Engineer: The target is a bacterial sigma-70 family RNA polymerase sigma factor, possibly just one domain of it.

Target sequence: MGGRAGELAASGTPAAAGLLAELYEKHAAAVYGRCRYLLKDDAEAKDALQDVFVKVLRALSEFRAAASPTTWILRIATHHCLNLLRARRALWRDQLRMVQGGRRQETESPDRRELVRLLLALASEEAQEIAVLYFVDELTQAEIAQETGRSLPTVRKRLREFLVCAREALGIELEGGDL

Starting minibinder: MAYERAERVMLELIDRVGETTDDYEEAVRKVKAVFAVFREFRGRYERSDDPALVEEFADEARRRIR

The two are predicted to dock like this:
Amino acid sequence: MGGRAGELAASGTPAAAGLLAELYEKHAAAVYGRCRYLLKDDAEAKDALQDVFVKVLRALSEFRAAASPTTWILRIATHHCLNLLRARRALWRDQLRMVQGGRRQETESPDRRELVRLLLALASEEAQEIAVLYFVDELTQAEIAQETGRSLPTVRKRLREFLVCAREALGIELEGGDL
Amino acid sequence: MAYERAERVMLELIDRVGETTDDYEEAVRKVKAVFAVFREFRGRYERSDDPALVEEFADEARRRIR
Repeated sequence: MGGRAGELAASGTPAAAGLLAELYEKHAAAVYGRCRYLLKDDAEAKDALQDVFVKVLRALSEFRAAASPTTWILRIATHHCLNLLRARRALWRDQLRMVQGGRRQETESPDRRELVRLLLALASEEAQEIAVLYFVDELTQAEIAQETGRSLPTVRKRLREFLVCAREALGIELEGGDL
Repeated sequence: MAYERAERVMLELIDRVGETTDDYEEAVRKVKAVFAVFREFRGRYERSDDPALVEEFADEARRRIR
């Protein structure tokens, strides 16, 4: 956590691009994996990776945190990819409808993570991020409340709403803990 | 392979932007330019290991960040 991050906070922005290169080198694989999971397309995930790091560069003044750099960057990546998906929500929802209708010609069912990704298309913006933190990052509800600055009751409510979506849309019980 | 080498060159250019650019908005512009050129060349890197492609990327990126 020391080094360039500490220097940037003390001196302003001149070394910002150098810190960015360091953060990219350390975290790009994790960010790509998140983008690949959400977007499903290799070329789009690679583009999103770069867009995420432009956003990281612009947000470096907020990077003083005691929070893990990986956690902070992955939240930026999740937000970025969800914004892209929301801008094309009809296409995103078509993918869910293919699973609902059994139109996919695959030898195996989508796994739990893919079902979560598809269900995000029906969730509110707030519930989308909370569901990713809970089902993908496996944070506890208390950790999610702390990370997002929301109350624990609000986090529980959004997760319950997401479970209702899963039941209504796909007939499944995600069983994501004590909800 | 050429993709991975181009990515290393990209990071070196970004690091040099940090060393040579005092203005925050100018640094953002230069980083975006390096990323844009990397993106423009990506399809070629994925189909070829020709080291000349990495040099073409580097030359174009350097032109854009001047």

Analyst: Every structure and binding change here is predicted by a computational model, not measured.

Engineer: Describe the change in predicted affinity resulting from Lys32→Gln + Phe35→His in the binder.

Analyst: Predicted affinity falls sharply, so the starting design remains the incumbent. Both positions are on the binder's second helix. Phe35 lies against the target's Tyr24, Gln50, Phe53 and Val54, whereas histidine keeps Val54 and hydrogen-bonds to Gln50. Gln32 still meets Val54 and removes a positive charge near the target's Arg58. A polar ring probably suits this largely hydrophobic patch poorly, though the round cannot separate the substitutions.

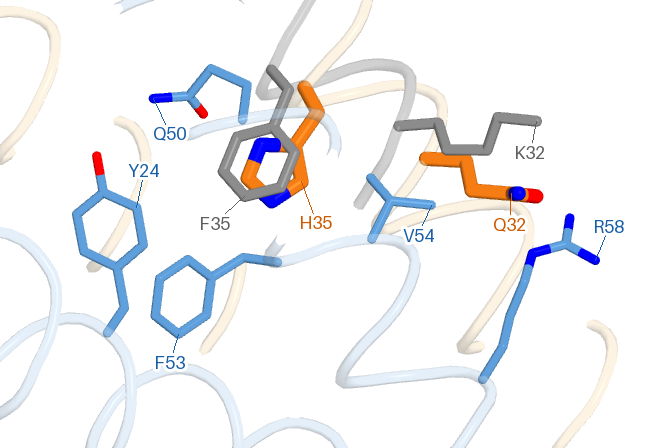
Phe35→His and Lys32→Gln near the target's Tyr24, Gln50, Phe53, Val54 and Arg58, with old side chains gray, new ones orange and target residues blue. The close-ups each come from a single predicted structure, whose polar contacts are dashed; the discussion ignores those that don't recur across predictions.

Engineer: After Val31→Trp + Phe38→Leu, does the binder bind the target more or less avidly?

Analyst: Far less avidly, the model suggests, and both are dropped. On the second helix, Val31 rests against the target's Leu57 and Phe38 grazes its Gln50. The variant cannot be placed reliably, so its contacts are unknown. Tryptophan may be too bulky for a valine's space, but Leu38 could also contribute.

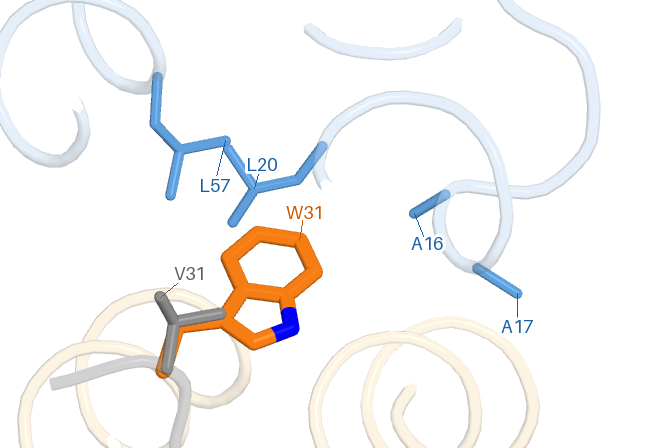
Val31→Trp with the target's Ala16, Ala17, Leu20 and Leu57.

Engineer: What happens to binding when the binder carries Tyr24→Asn?

Analyst: Binding probably stays level, and the incumbent stands. The binder's Tyr24, early in the second helix, hydrogen-bonds to the target backbone at Leu57 and Arg58. Asparagine gives that up and only brushes the target's Pro14, while the binder's Leu11 and Val31 gain contacts with the target's Glu25 and Leu20. Either the hydrogen bonding is worth little or those gains offset it.

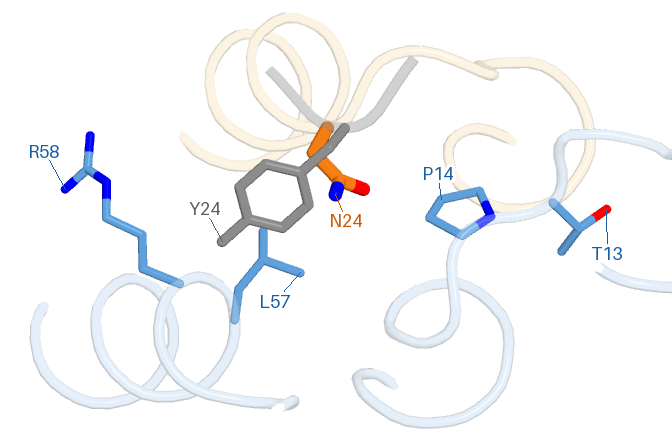
Tyr24→Asn with the target's Thr13, Pro14, Leu57 and Arg58.

Engineer: What's Lys32→Glu + Arg39→Tyr likely to do to binding?

Analyst: Likely diminish it greatly, so neither is kept. Glu32 turns a repulsion with the target's Arg58 into a salt bridge, which looks helpful. Farther along the second helix, however, Arg39 has a salt bridge to the target's Asp47, which neutral tyrosine hardly reaches. Losing that charge pair is a plausible cause, though not an isolated one.

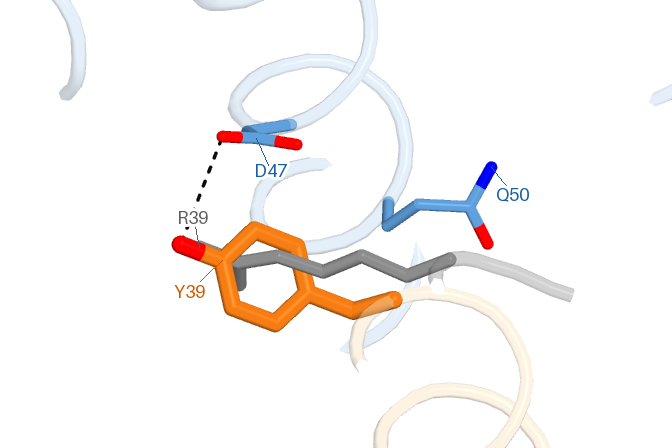
Arg39→Tyr with the target's Asp47 and Gln50.

Engineer: How does predicted affinity change with Tyr24→Phe + Arg39→Lys?

Analyst: Predicted affinity rises, and this becomes the incumbent. The binder's Phe24 lacks the hydroxyl and trades backbone hydrogen bonding for packing against the target's Thr13 and Leu57. Lys39 stays positive, lies along the target's Asp47 and Gln50, and moves the salt bridge from Asp47 to Asp51. The binder's Phe38 also settles against Gln50. Better packing, better charge pairing or both could explain the gain.

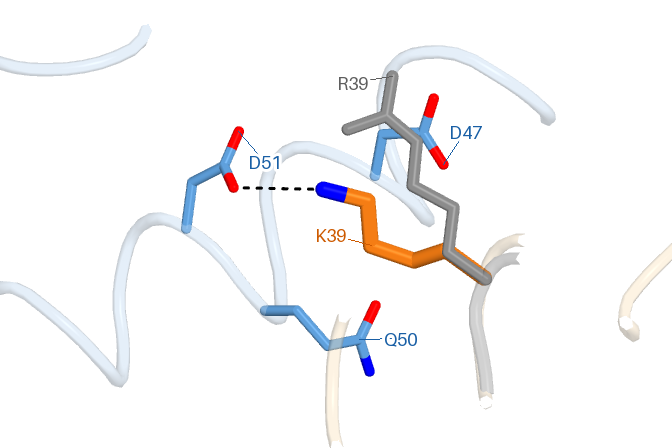
Arg39→Lys with the target's Asp47, Gln50 and Asp51.

Engineer: With Ile14→Phe, is binding more or less avid?

Analyst: Apparently neither; predicted binding looks unchanged, and isoleucine stays. From the binder's first helix, Ile14 skims the target's Ala17, Leu20 and Ala21, and the larger ring makes firmer contact with the latter two. Meanwhile the binder's Phe38 and Lys39 lose the target's Gln50, and the lysine's salt bridge switches from Asp51 to Asp47. The gains and losses may cancel.

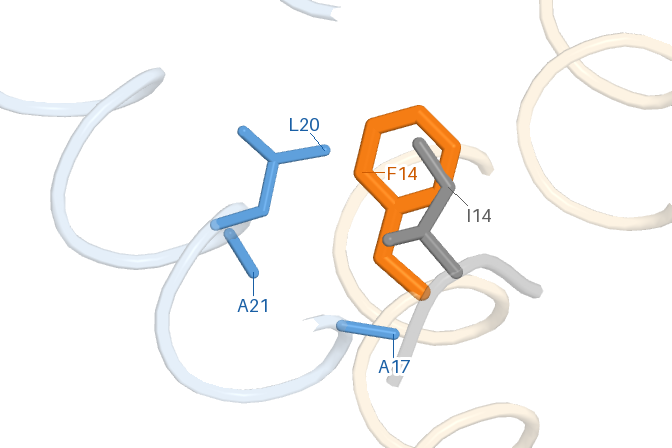
Ile14→Phe with the target's Ala17, Leu20 and Ala21.

Engineer: What happens when the binder carries Val17→Ile?

Analyst: Binding probably holds level, so the incumbent is unchanged. This first-helix position only grazes the target's Ala17 with either side chain, so the extra carbon seems to find little to cover. The binder's Phe24 loses the target's Leu57 without evident cost.

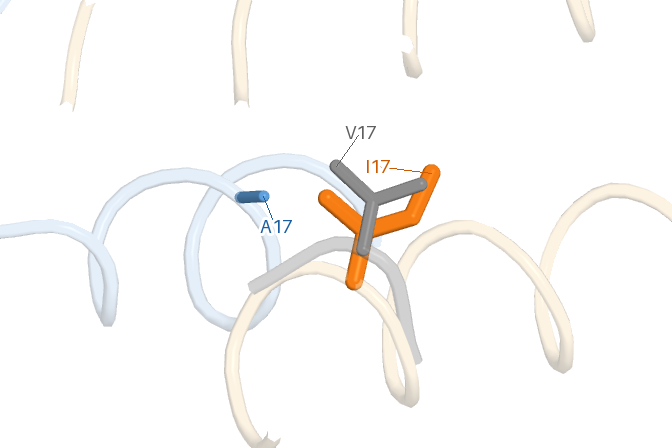
Val17→Ile with the target's Ala17.

Engineer: What is Phe35→Val likely to do?

Analyst: Likely weaken binding a great deal, and it is discarded. The incumbent's Phe35 spans the target's Gln50, Phe53 and Val54, but valine reaches only Val54. The binder also loses Met10's contact with the target's Tyr24 and its own Glu25's salt bridge to the target's Arg58. This single substitution suggests that being hydrophobic is not enough here. Like histidine earlier, valine leaves Phe53 uncovered, so a large nonpolar ring seems to matter.

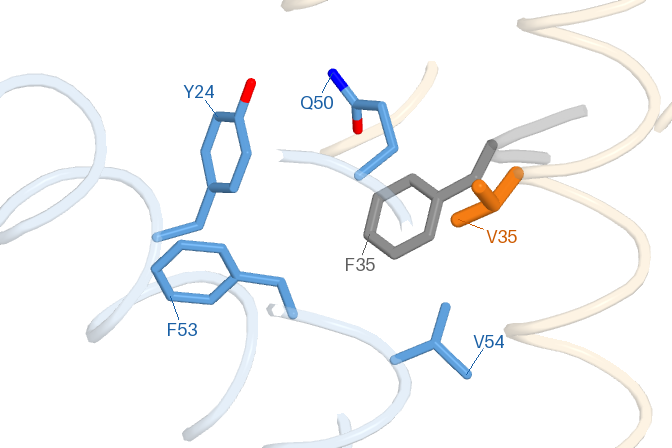
Phe35→Val with the target's Tyr24, Gln50, Phe53 and Val54.

Engineer: Describe the change in predicted affinity from Val17→Lys + Lys39→Arg.

Analyst: Predicted affinity drops steeply, and the incumbent stays. Lys17 loses valine's light touch on the target's Ala17, and Arg39 pairs with the target's Asp47 in place of Asp51. The binder shifts on the target, its Leu11 leaving the target's Ala21 and Glu25 and its Phe38 leaving Gln50. Arginine is accommodated in the starting design, so a charge beside a nonpolar surface at 17 is suspect, but either substitution may be responsible.

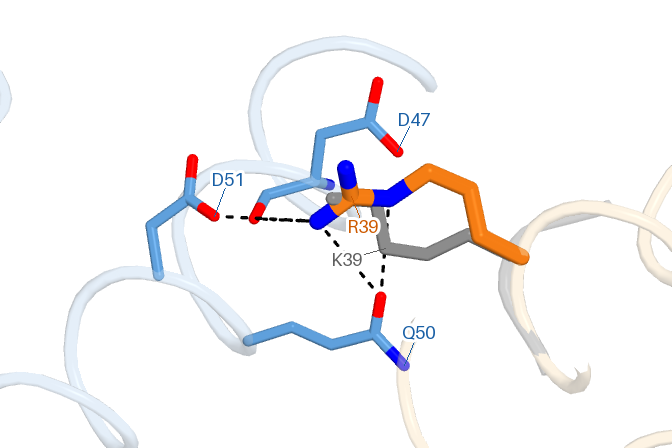
Lys39→Arg with the target's Asp47, Gln50 and Asp51.

Engineer: After Glu7→Val + Phe24→Ser, does it bind more or less avidly?

Analyst: Less avidly, by the prediction, so both are set aside. The binder's Glu7, on the first helix, lies against the target's Tyr24 and hydrogen-bonds to it, while its Phe24 meets the target's Thr13 and Leu57. Neither replacement keeps a lasting contact. Since asparagine is tolerated at binder position 24 in an earlier round, losing the ring may not be the whole explanation, and Glu7's hydrogen bond may count.

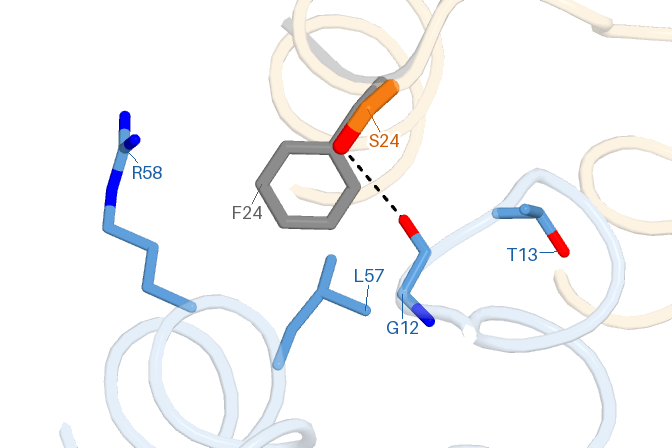
Phe24→Ser with the target's Gly12, Thr13, Leu57 and Arg58.

Engineer: What happens to binding with Thr21→Ala?

Analyst: Binding probably improves, giving a new incumbent that also keeps Phe24 and Lys39. In the loop between the binder's first two helices, Thr21 scarcely meets the target's Pro14, whereas alanine sits against it. The binder's Phe24 also gains the target's Ala16. A smaller, nonpolar side chain plausibly lets the loop settle closer to the proline ring.

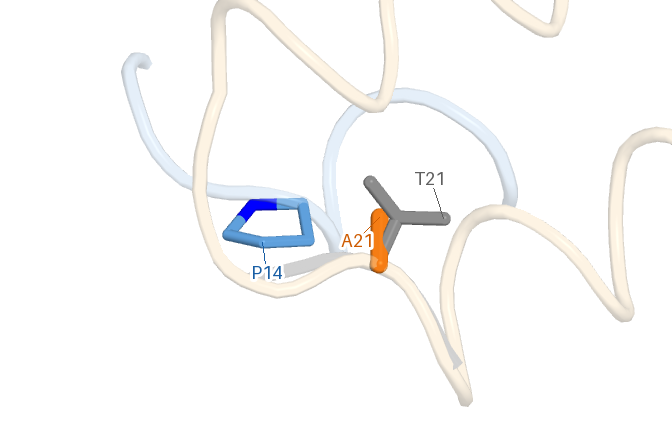
Thr21→Ala with the target's Pro14.

Engineer: What's Asp15→Arg + Val17→Ile likely to do?

Analyst: Likely nothing, and neither is carried forward. On the first helix, Asp15 just brushes the target's Gly18, while the longer arginine lies over the target's Ala21 and forms a salt bridge with its Glu25. Ile17 stays marginal, skimming the target's Pro14 and Ala17. The added contacts bring no predicted benefit.

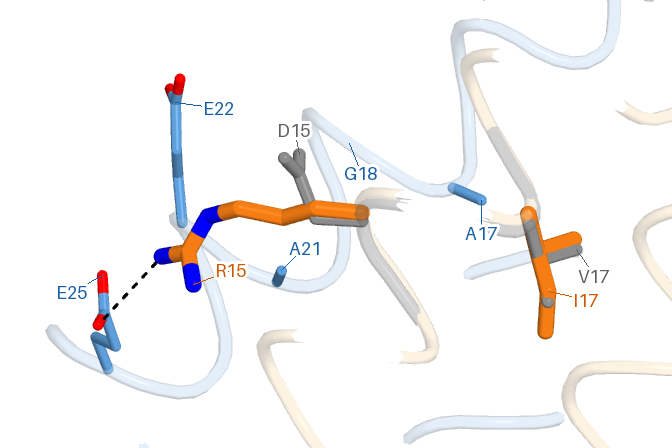
Asp15→Arg and Val17→Ile with the target's Ala17, Gly18, Ala21, Glu22 and Glu25.

Engineer: And the change in predicted affinity from Asp15→Arg alone?

Analyst: Predicted affinity holds steady, so Asp15 remains. Arginine makes the same contacts with the target's Ala21 and Glu25, which argues against Ile17 having masked a gain. This salt bridge may only repay the cost of taking the charges out of water and restraining a flexible side chain.

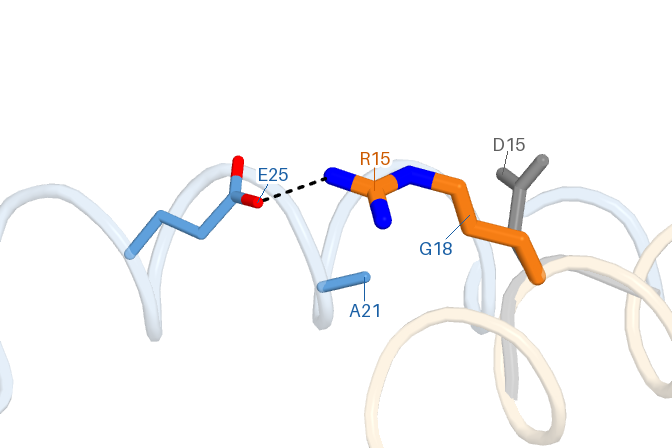
Asp15→Arg with the target's Gly18, Ala21 and Glu25.

Engineer: After Asp23→Leu + Val31→Phe, is binding more or less avid?

Analyst: Much less avid in the model, and the incumbent stands. The binder's loop residue Asp23 grazes the target's Pro14, while leucine finds no stable partner. Phe31 keeps the target's Leu57 and adds Ala17 and Leu20, but the binder's Ile14, Ala21 and Phe24 lose the target's Ala17, Pro14 and Thr13, respectively. The ring may wedge its neighbors away, which would fit the tryptophan result, although neither aromatic is tested alone.

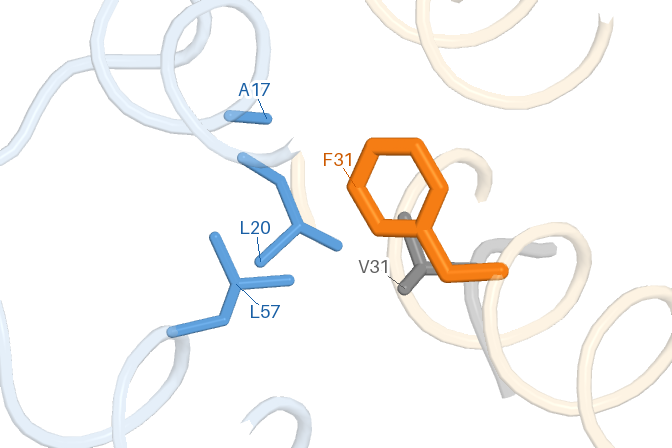
Val31→Phe with the target's Ala17, Leu20 and Leu57.

Engineer: What happens when the binder carries Val28→Glu?

Analyst: Binding probably stays where it is, and valine is retained. From the second helix, glutamate preserves valine's contact with the target's Leu57 and adds a salt bridge to Arg58. The charges are complementary, but the cost of shedding water may again offset their attraction.

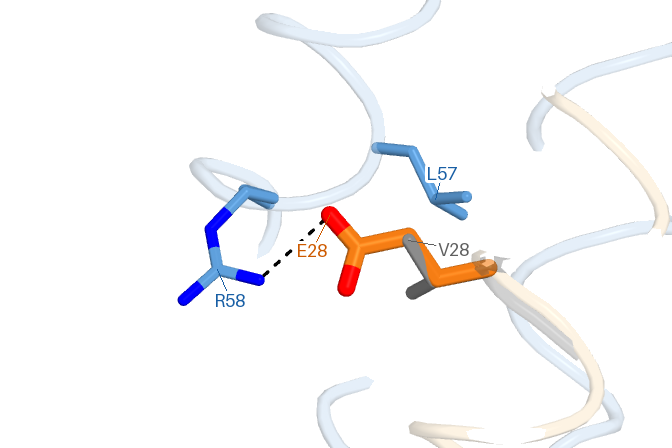
Val28→Glu with the target's Leu57 and Arg58.

Engineer: What's Ile14→Phe + Ala58→Glu likely to do to binding?

Analyst: Likely leave it unchanged, so neither is adopted. Phe14 exchanges the target's Ala17 for Leu20 and Ala21. As before, the binder's Phe38 loses the target's Gln50, and its Lys39 switches from Asp51 to Asp47. Binder position 58, on the third helix, has no persistent target contact with either side chain.

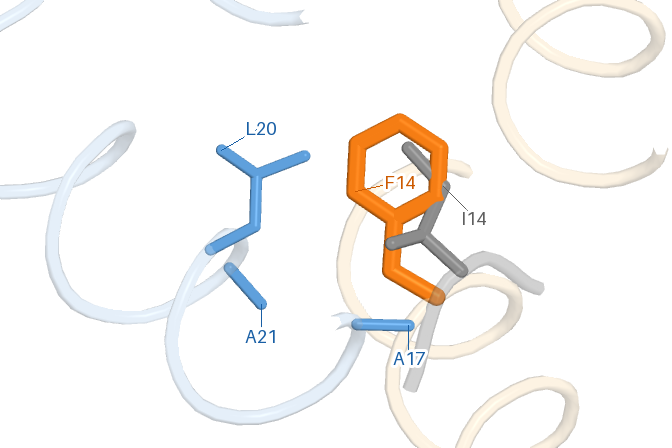
Ile14→Phe with the target's Ala17, Leu20 and Ala21.

Engineer: Which design is best overall?

Analyst: The one carrying Thr21→Ala + Tyr24→Phe + Arg39→Lys. It is predicted to bind better than the start, and its interface is modelled with confidence.

Final sequence: MAYERAERVMLELIDRVGETADDFEEAVRKVKAVFAVFKEFRGRYERSDDPALVEEFADEARRRIR

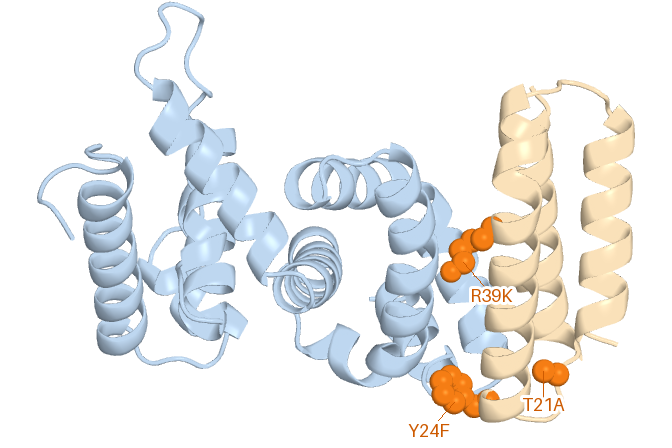
The final complex, with the target pale blue, the binder pale orange and the side chains that differ from the start as orange spheres.

Engineer: What does this target want from a binder?

Analyst: The predictions favor a large nonpolar ring at binder position 35, covering the target's Leu20, Gln50, Phe53 and Val54. They also favor a small nonpolar side chain at 21 against the target's Pro14. Phenylalanine at 24 and lysine at 39 help as a pair, the ring near the target's Thr13 and Leu57 and the charge near its Asp47 and Asp51.

Valine at 31 looks like the safer size against the target's Leu57. The binder's Glu7, Met10 and Leu11 around the target's Tyr24 seem worth preserving, as do the salt bridges from its Arg42 and Glu46 to the target's Asp47 and Lys46, though none is tested alone.

Avoid shrinking Phe35. On the weaker evidence of paired substitutions, be wary of histidine at 35, aromatics at 31, lysine at 17, an uncharged residue at 39 and replacing Lys32. Extra bulk at 14 and new salt bridges from 15 or 28 add contacts without improving predicted binding.